# Side-chain edits in a minibinder against a bS18 acetyltransferase

The target was [ribosomal protein bS18]-alanine N-acetyltransferase from Myxococcota.

Target sequence: MQIRAAADSDLATLLALDAACFATPWSPLAWRDELASSDHANALMTVDTEVVAFACAPMLFERCELRRIGVHPTHRGHGLARDLLDHVMERAREFGCERIELEVAASNVAALALYRRAGFVEVGRRPNYYRSPPDDAVLLDRTLREKCR

Starting binder sequence: DEEAVDDFRRILRSDLRRRERRGHGAFTEVEEEERFRRRRDGRELDYILRYRIRDGVVTAIYSYPRGDERRELVAILPYDEAKAWSRRR

Predicted starting complex, target first:
């Protein structure tokens, strides 16, 4: 299992993974915008030469935002999302971020469990944030501290 | 100062792009406040962006510390321009 930074040349791979993971994938323009930023922890994960997971995580000042994370359906259930999330958090800490934040649908029980186990805490909600289907957004964050040795 | 202007533009662009990925656009009315905390000279300082989107126009105020005072930058511009905001253009 190998994790690396996503680059502009990964656009086609990201589009394919996004479509495999989510009912409403982002457009090519949206992905180009995220890849064009110089301050991000966007990443791809490879298992046995197959790219199976991705993350989009821009960094701005002391904050990293996890905008999207996905594991190809055929590789779920093996802790890969957590491994990728840990990578993103480490990259954000190395950049100088003090926090990582995200928004997730209130009905997404699996994601909430993942983030809670990873040390994220709920800091708010946006009622009726999602439209199809209607759902609240749960706002989660986690502090990023320099590791104790 | 130029650092504050660049930060203002970066934060606003980032927020608008994030909102678009959630299906919001130029005619999705909203008022938002983003608060950033940065450590400078041993102090924790607040940097605050407030903006409203109405009728395709973004009205934004960026409040930031400068020395012992707080300063504000204000912008009123079309949504599409705010989303791609750059001095080179």
């Amino acid at each position: 299992m190998q994790i690396r930074a996503a680059a502009d040349s990964d656009l086609a791979t990201l589009l394919a993974l996004d479509a495999a993971c989510f009912a409403t994938p982002w457009s090519p323009l949206a992905w180009r915008d995220e890849l064009a930023s110089s301050d991000h922890a966007n990443a791809l994960m490879t298992v046995d030469t197959e790219v199976v997971a991705f993350a989009c995580a821009p960094m701005l000042f002391e904050r990293c935002e996890l905008r999207r994370i996905g594991v190809h359906p055929t590789h779920r259930g093996h802790g890969l999302a957590r491994d990728l999330l840990d990578h993103v958090m480490e990259r954000a800490r190395e950049f100088g971020c003090e926090r990582i934040e995200l928004e997730v649908a209130a009905s997404n029980v699996a994601a909430l469990a993942l983030y809670r186990r990873a040390g994220f805490v709920e800091v708010g909600r946006r009622p009726n944030y999602y439209r199809s289907p209607p759902d609240d957004a749960v706002l989660l964050d986690r502090t990023l501290r320099e590791k104790c040795r | 100062d130029e650092e504050a202007v660049d930060d203002f533009r970066r934060i606003l662009r980032s927020d608008l792009r994030r909102r678009e990925r959630r299906g919001h656009g130029a005619f999705t009315e909203v008022e938002e406040e983003e608060r950033f905390r940065r450590r400078r000279d041993g102090r924790e300082l607040d940097y605050i962006l407030r903006y409203r989107i109405r009728d395709g126009v973004v009205t934004a105020i960026y409040s930031y510390p400068r020395g012992d005072e707080r300063r504000e930058l204000v912008a009123i511009l079309p949504y599409d321009e705010a989303k791609a905001w750059s001095r080179r253009r």

Binding was never measured; every structure and outcome here is a computational prediction.

Design 1. The edits D7Q/I11M made the modelled interaction much weaker than that of the starting design. In the binder's first helix, D7 had rested against target F61, and I11 against target L60 and F61. The variant could not be placed reliably on the target. Disturbed packing on this hydrophobic loop was a plausible cause, though neither edit could be blamed alone.

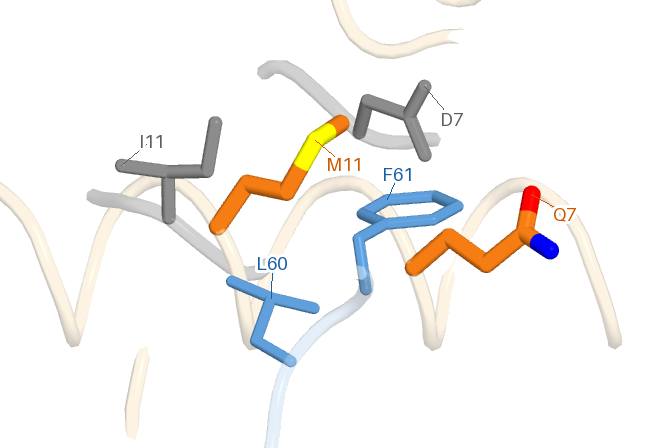
D7Q/I11M beside target L60 and F61, with old side chains in gray, new ones in orange and target residues in blue. Only one of the repeated predictions is pictured each time, with dashes for its possible hydrogen bonds; the discussion ignores those that don't recur across predictions.

Design 2. With R35D, the design was expected to be a much weaker binder than the start. R35, on the binder's first strand, had only grazed target R63, and no dependable binding arrangement emerged for the variant. The edit reversed a charge, but so slight a contact did not explain so large a loss.

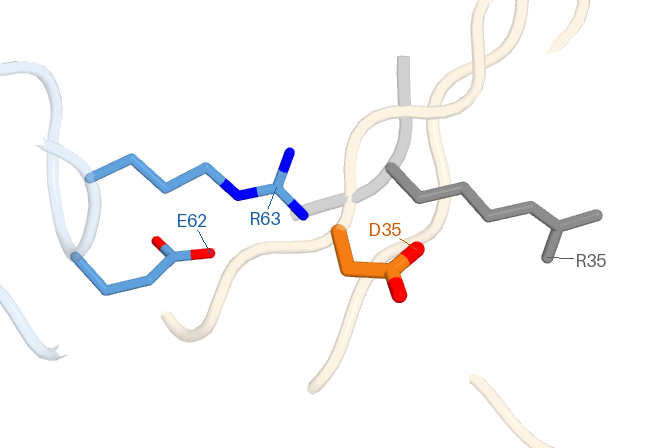
R35D near target E62 and R63.

Design 3. S14F made the modelled interaction much stronger and gave the best design so far. The serine, in the binder's first helix, had hydrogen-bonded to target R67. Phenylalanine kept the backbone hydrogen bond to R67 and added packing against target P58, M59, L60 and E65, so the ring probably covered a surface that serine was too small to reach. Further along the helix, binder R21 gained a backbone hydrogen bond to target W26, and binder R22 bonded to the backbone of target R67.

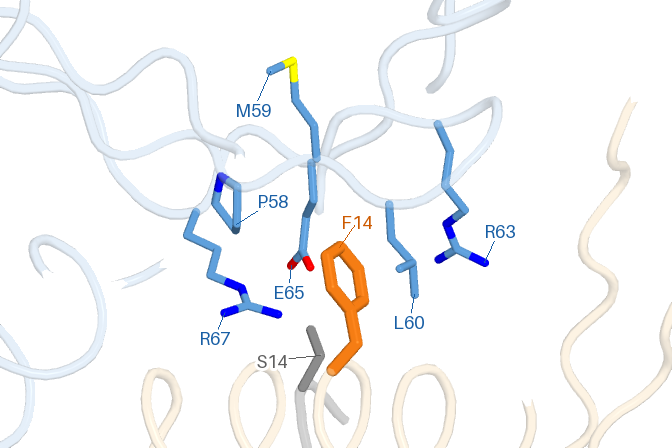
S14F among target P58, M59, L60, R63, E65 and R67.

Design 4. Adding R17S/R37E gave a design expected to be a stronger binder, and both edits were carried forward. In the helix, binder R17 had leaned on target D33, whereas serine hydrogen-bonded to target R67. Binder R13 and R87 now formed salt bridges with D33, although binder R22 lost its bond to the R67 backbone. On the first strand, R37 had only brushed target E62 and E98; glutamate packed against E62 and made a backbone hydrogen bond to it, but brought a negative charge near both acids. The contributions of the two edits could not be separated.

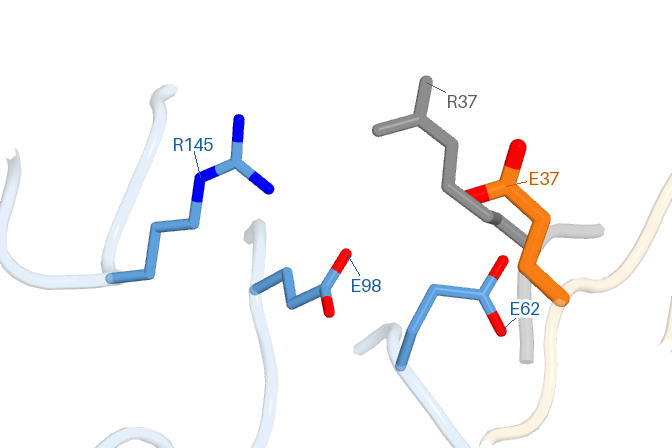
R37E with target E62, E98 and R145.

Design 5. After F14K, the modelled interaction became much weaker than in the best design so far. The binder lost the ring that had lain against target P58, M59, L60 and E65, and its position on the target became uncertain. A flexible, charged lysine was presumably a poor substitute on this largely nonpolar patch, particularly with target R67 nearby.

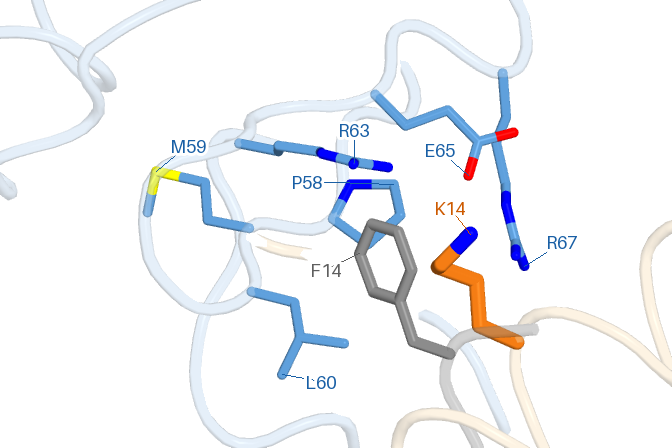
F14K among target P58, M59, L60, R63, E65 and R67.

Design 6. The pair R21F/E37Y was expected to give a much weaker binder. From the helix, binder R21 had formed salt bridges with target D33 and E34 and hydrogen bonds with target W26 and A30. Phenylalanine still packed in that site but made none of these polar contacts. Binder Y37 lay against target L60, F61 and R63, without the backbone bond to target E62. The whole binder shifted, and its E34 lost a salt bridge with target R63. Removing arginine from an acidic site was a likely cost, though either edit could have driven the shift.

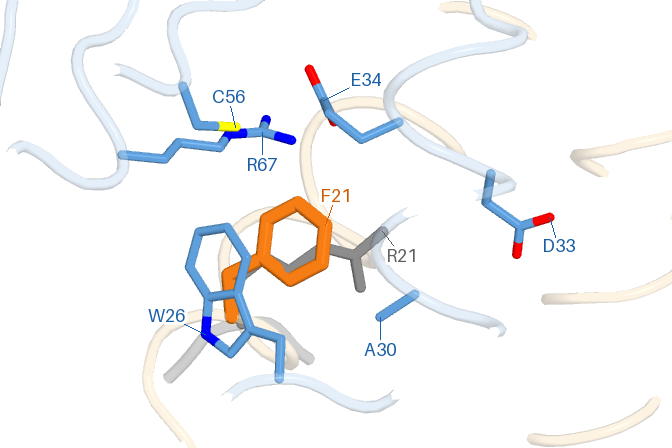
R21F with target W26, A30, D33, E34 and R67.

Design 7. With E37R/Y47L, the modelled interaction got stronger, and this became the best design so far. Arginine, back at binder position 37, kept the packing and backbone bond with target E62 and replaced the like-charge approach to target E98 with a salt bridge. On the binder's second strand, Y47 had made no lasting contact, whereas leucine settled against target F61. Both changes looked chemically helpful, but neither was tested alone.

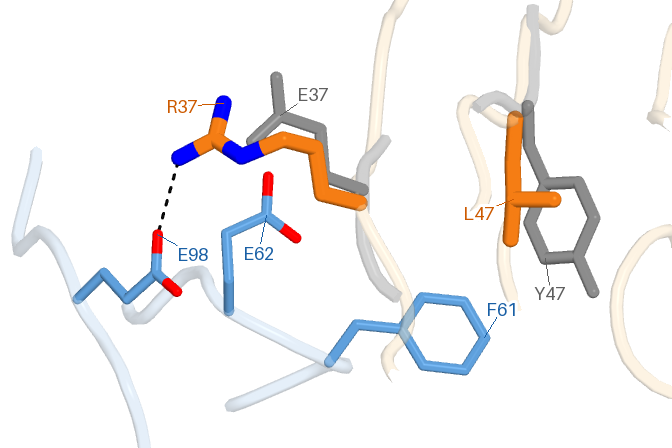
E37R/Y47L beside target F61, E62 and E98.

Design 8. R13I/R38L left the modelled interaction much weaker. Binder R13, in the helix, had held target D33 through a salt bridge and a hydrogen bond to its backbone, while binder R38, on the first strand, had lain against target F61. No trustworthy complex was obtained. Both edits removed positive charge facing a rather acidic target, but which mattered more was unresolved.

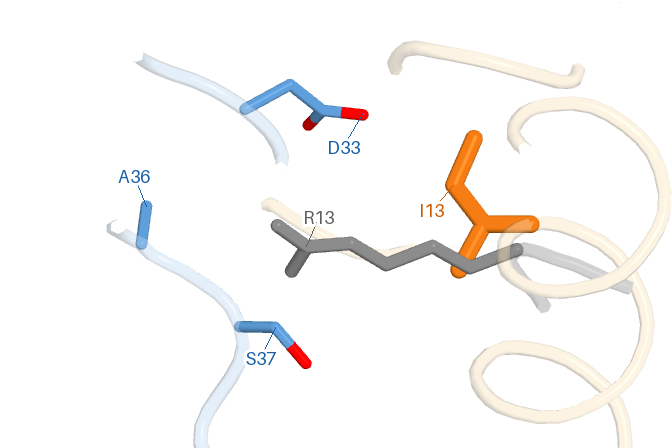
R13I near target D33, A36 and S37, with the variant laid onto the earlier design's pose.

Design 9. The E34G variant was expected to be a much weaker binder. Binder E34, on the first strand, had formed a salt bridge with target R63, and the variant found no well-defined position. Glycine cannot make that bridge and also tends to destabilize strands, so the loss may have involved both the contact and the binder's own fold.

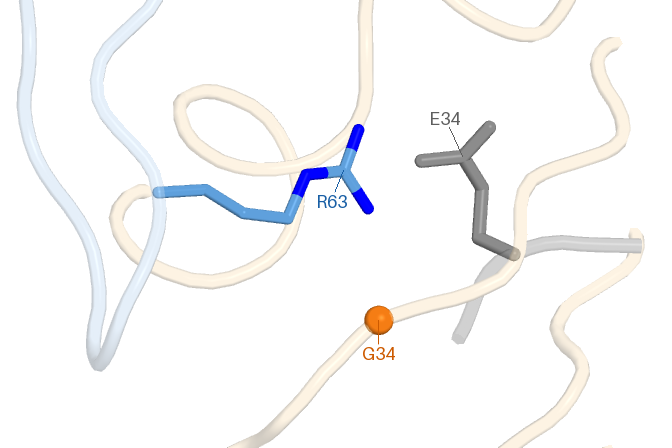
Binder edit E34G opposite target R63, with the variant laid onto the earlier design's pose.

Design 10. The modelled interaction got weaker with D7K/R37K. Binder K7 still packed against target F61, and binder K37 kept its contacts with target E62 but lacked the salt bridge to target E98. Binder R10 also gave up its salt bridge with target D39 and came to lie against F61. A new positive charge one helical turn from R10 might have redirected it, though this pair alone could not show that.

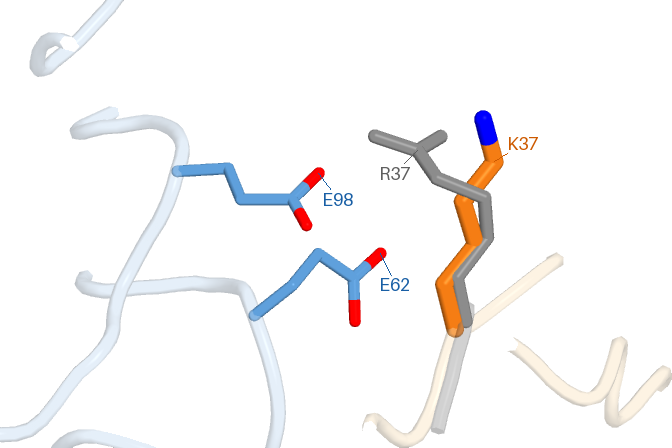
R37K beside target E62 and E98.

Design 11. R13N left the modelled interaction about the same and was not carried forward. Asparagine made no persistent contact where arginine had bonded to target D33, and binder R21 lost its salt bridge to D33 as well. These contacts were apparently dispensable. That cast some suspicion on R38L in design 8, although isoleucine at position 13 could have carried a cost of its own.

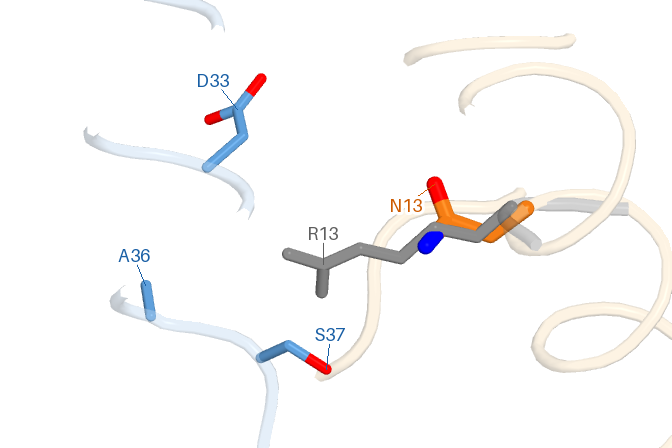
R13N near target D33, A36 and S37.

Design 12. With R10S, the design was expected to bind about as well as the best design so far, which stayed in place. Serine, in the binder's first helix, preserved the packing against target L60 but not the salt bridge with target D39. That bridge therefore seemed to add little, as is common for charge pairs exposed to water.

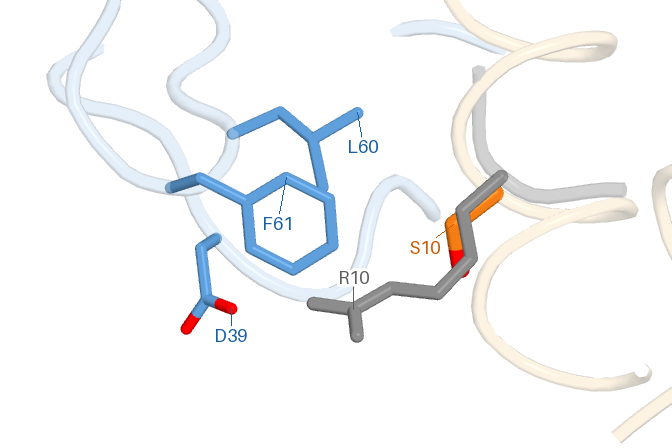
R10S with target D39, L60 and F61.

Design 13. Combining R10F/F14D made the modelled interaction much weaker. Binder F10 touched target L60 but could not bridge to target D39. Binder D14 kept contact with L60 and gained a salt bridge with target R67, yet lost the packing on target P58 and sat near the like charge of target E65. Binder I11 also came away from L60, and binder R13 from target D33. Given design 5, losing the ring at position 14 was the likelier cause, though R10F may have contributed.

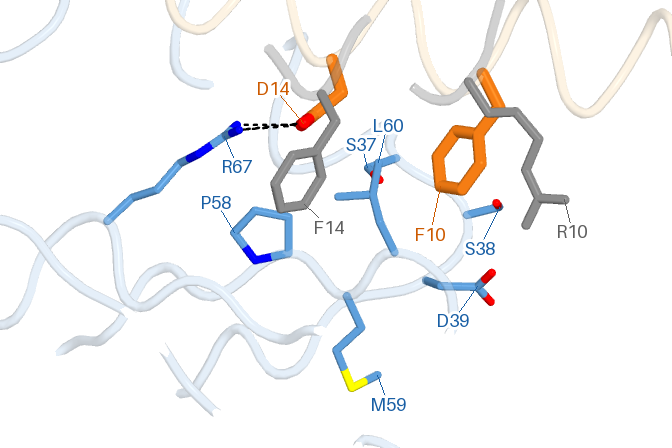
R10F/F14D among target D39, P58, M59, L60 and R67.

Design 14. R37K on its own left the modelled interaction essentially unchanged, and arginine was retained. This time lysine reproduced the salt bridge with target E98 as well as the packing and backbone bond with target E62. Either positive side chain thus seemed to serve, which pointed to D7K, alone or in combination, as the source of the loss in design 10.

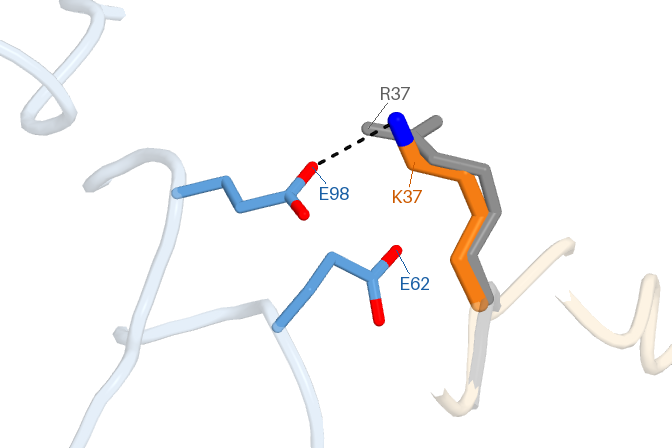
R37K with target E62 and E98.

Design 15. The design carrying R10L/F36D was expected to be a much weaker binder. Binder F36, on the first strand, had packed against target L60, F61 and R63, while binder R10 had contacted target D39 and L60. The variant's placement was too uncertain to interpret. Putting a small, charged aspartate against the hydrophobic loop was probably costly, but the leucine edit could not be cleared.

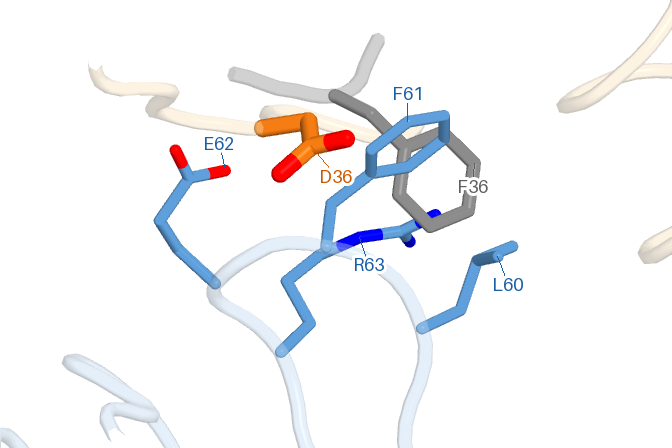
F36D beside target L60, F61, E62 and R63.

Design 16. Following R10V, the modelled interaction got much weaker. Valine kept neither of arginine's contacts with target D39 and L60, and the binder shifted, separating its D7, I11 and R13 from target F61, L60 and D33, respectively. Since serine had been tolerated, the missing salt bridge was not a sufficient explanation. Valine branches close to the backbone and may have fitted poorly in this part of the helix.

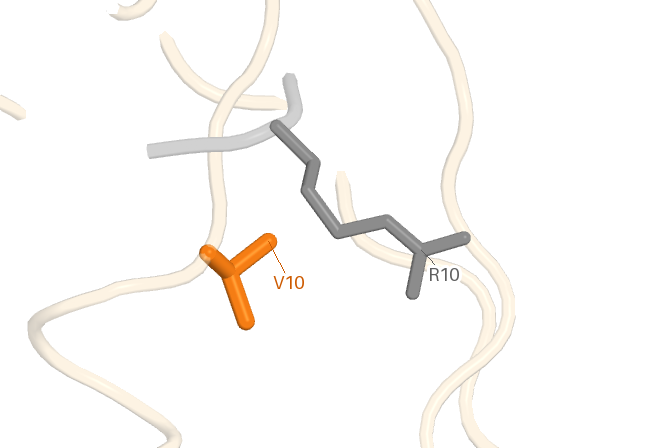
R10V with the old binder laid onto the new pose and no target residue close enough to be drawn.

Design 17. E2P/F27E was expected to make the binder neither stronger nor weaker, and the edits were not kept. Position 2, at the start of the binder's first helix, had no stable target contact before or after. In a binder loop, F27 had also lacked one, whereas glutamate formed a salt bridge with target R131. The added contact brought no evident net benefit.

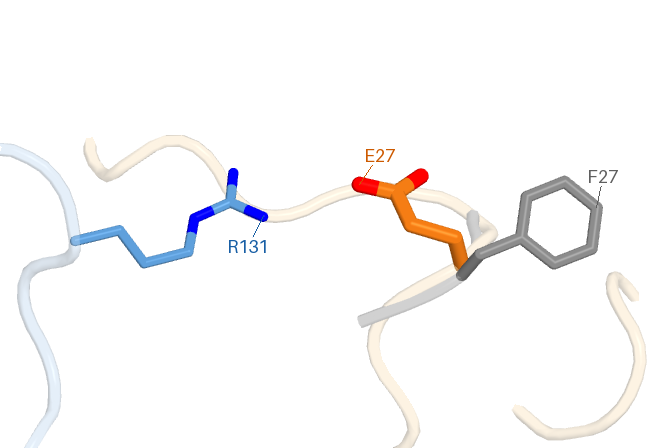
F27E near target R131.

Design 18. With R13H/E34T, the modelled interaction became much weaker. The edits removed the binder side chains that had formed salt bridges with target D33 and R63, respectively, and no reliable arrangement was predicted. Position 13 had tolerated asparagine while position 34 had not tolerated glycine, so E34T was the stronger suspect. Threonine suits strands, which hinted that the glutamate's charge mattered, although an effect of histidine was not excluded.

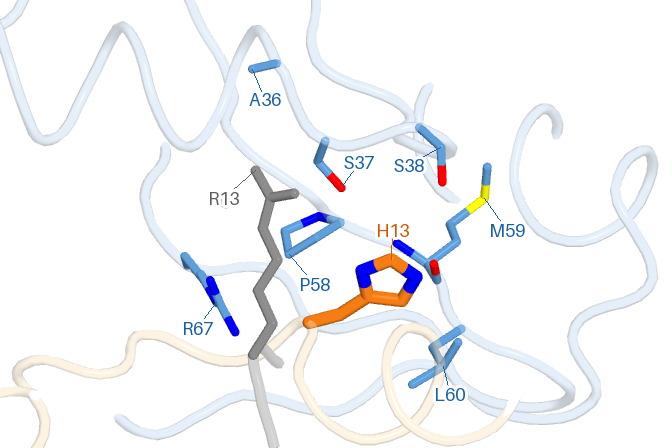
R13H near target A36, S37, S38, P58, M59, L60 and R67, with the variant laid onto the earlier design's pose.

The best design overall was design 7, which differed from the start by S14F/R17S/Y47L and was expected to be a much stronger binder.

Final binder sequence: DEEAVDDFRRILRFDLSRRERRGHGAFTEVEEEERFRRRRDGRELDLILRYRIRDGVVTAIYSYPRGDERRELVAILPYDEAKAWSRRR

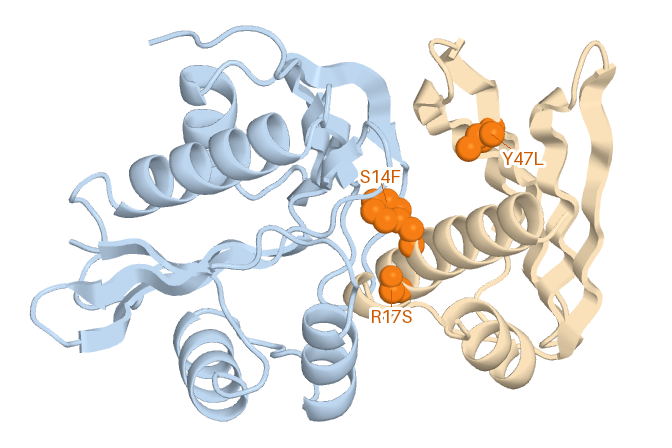
The whole final complex, with the target in pale blue, the binder in pale orange and side chains that differ from the start as orange spheres.

The predictions favored a binder that covered the target's hydrophobic loop from P58 to F61. The clearest preference was for phenylalanine at binder position 14. Binder I11, F36 and L47 added nonpolar packing on the same loop, with D7 and R38 alongside, though these positions were only edited in pairs.

Around that patch, the predictions favored complementary polar side chains on the binder: glutamate at 34 facing target R63, arginine or lysine at 37 facing target E62 and E98, and, on evidence from paired edits, arginine at 21 facing target D33 and E34 and serine at 17 facing target R67. The salt bridges of binder R10 and R13 were dispensable, with serine and asparagine tolerated, respectively.

The binder changes to avoid, according to the predictions, were a charge at 14, valine at 10, glycine at 34 and aspartate at 35, and probably also lysine at 7 and aspartate at 36.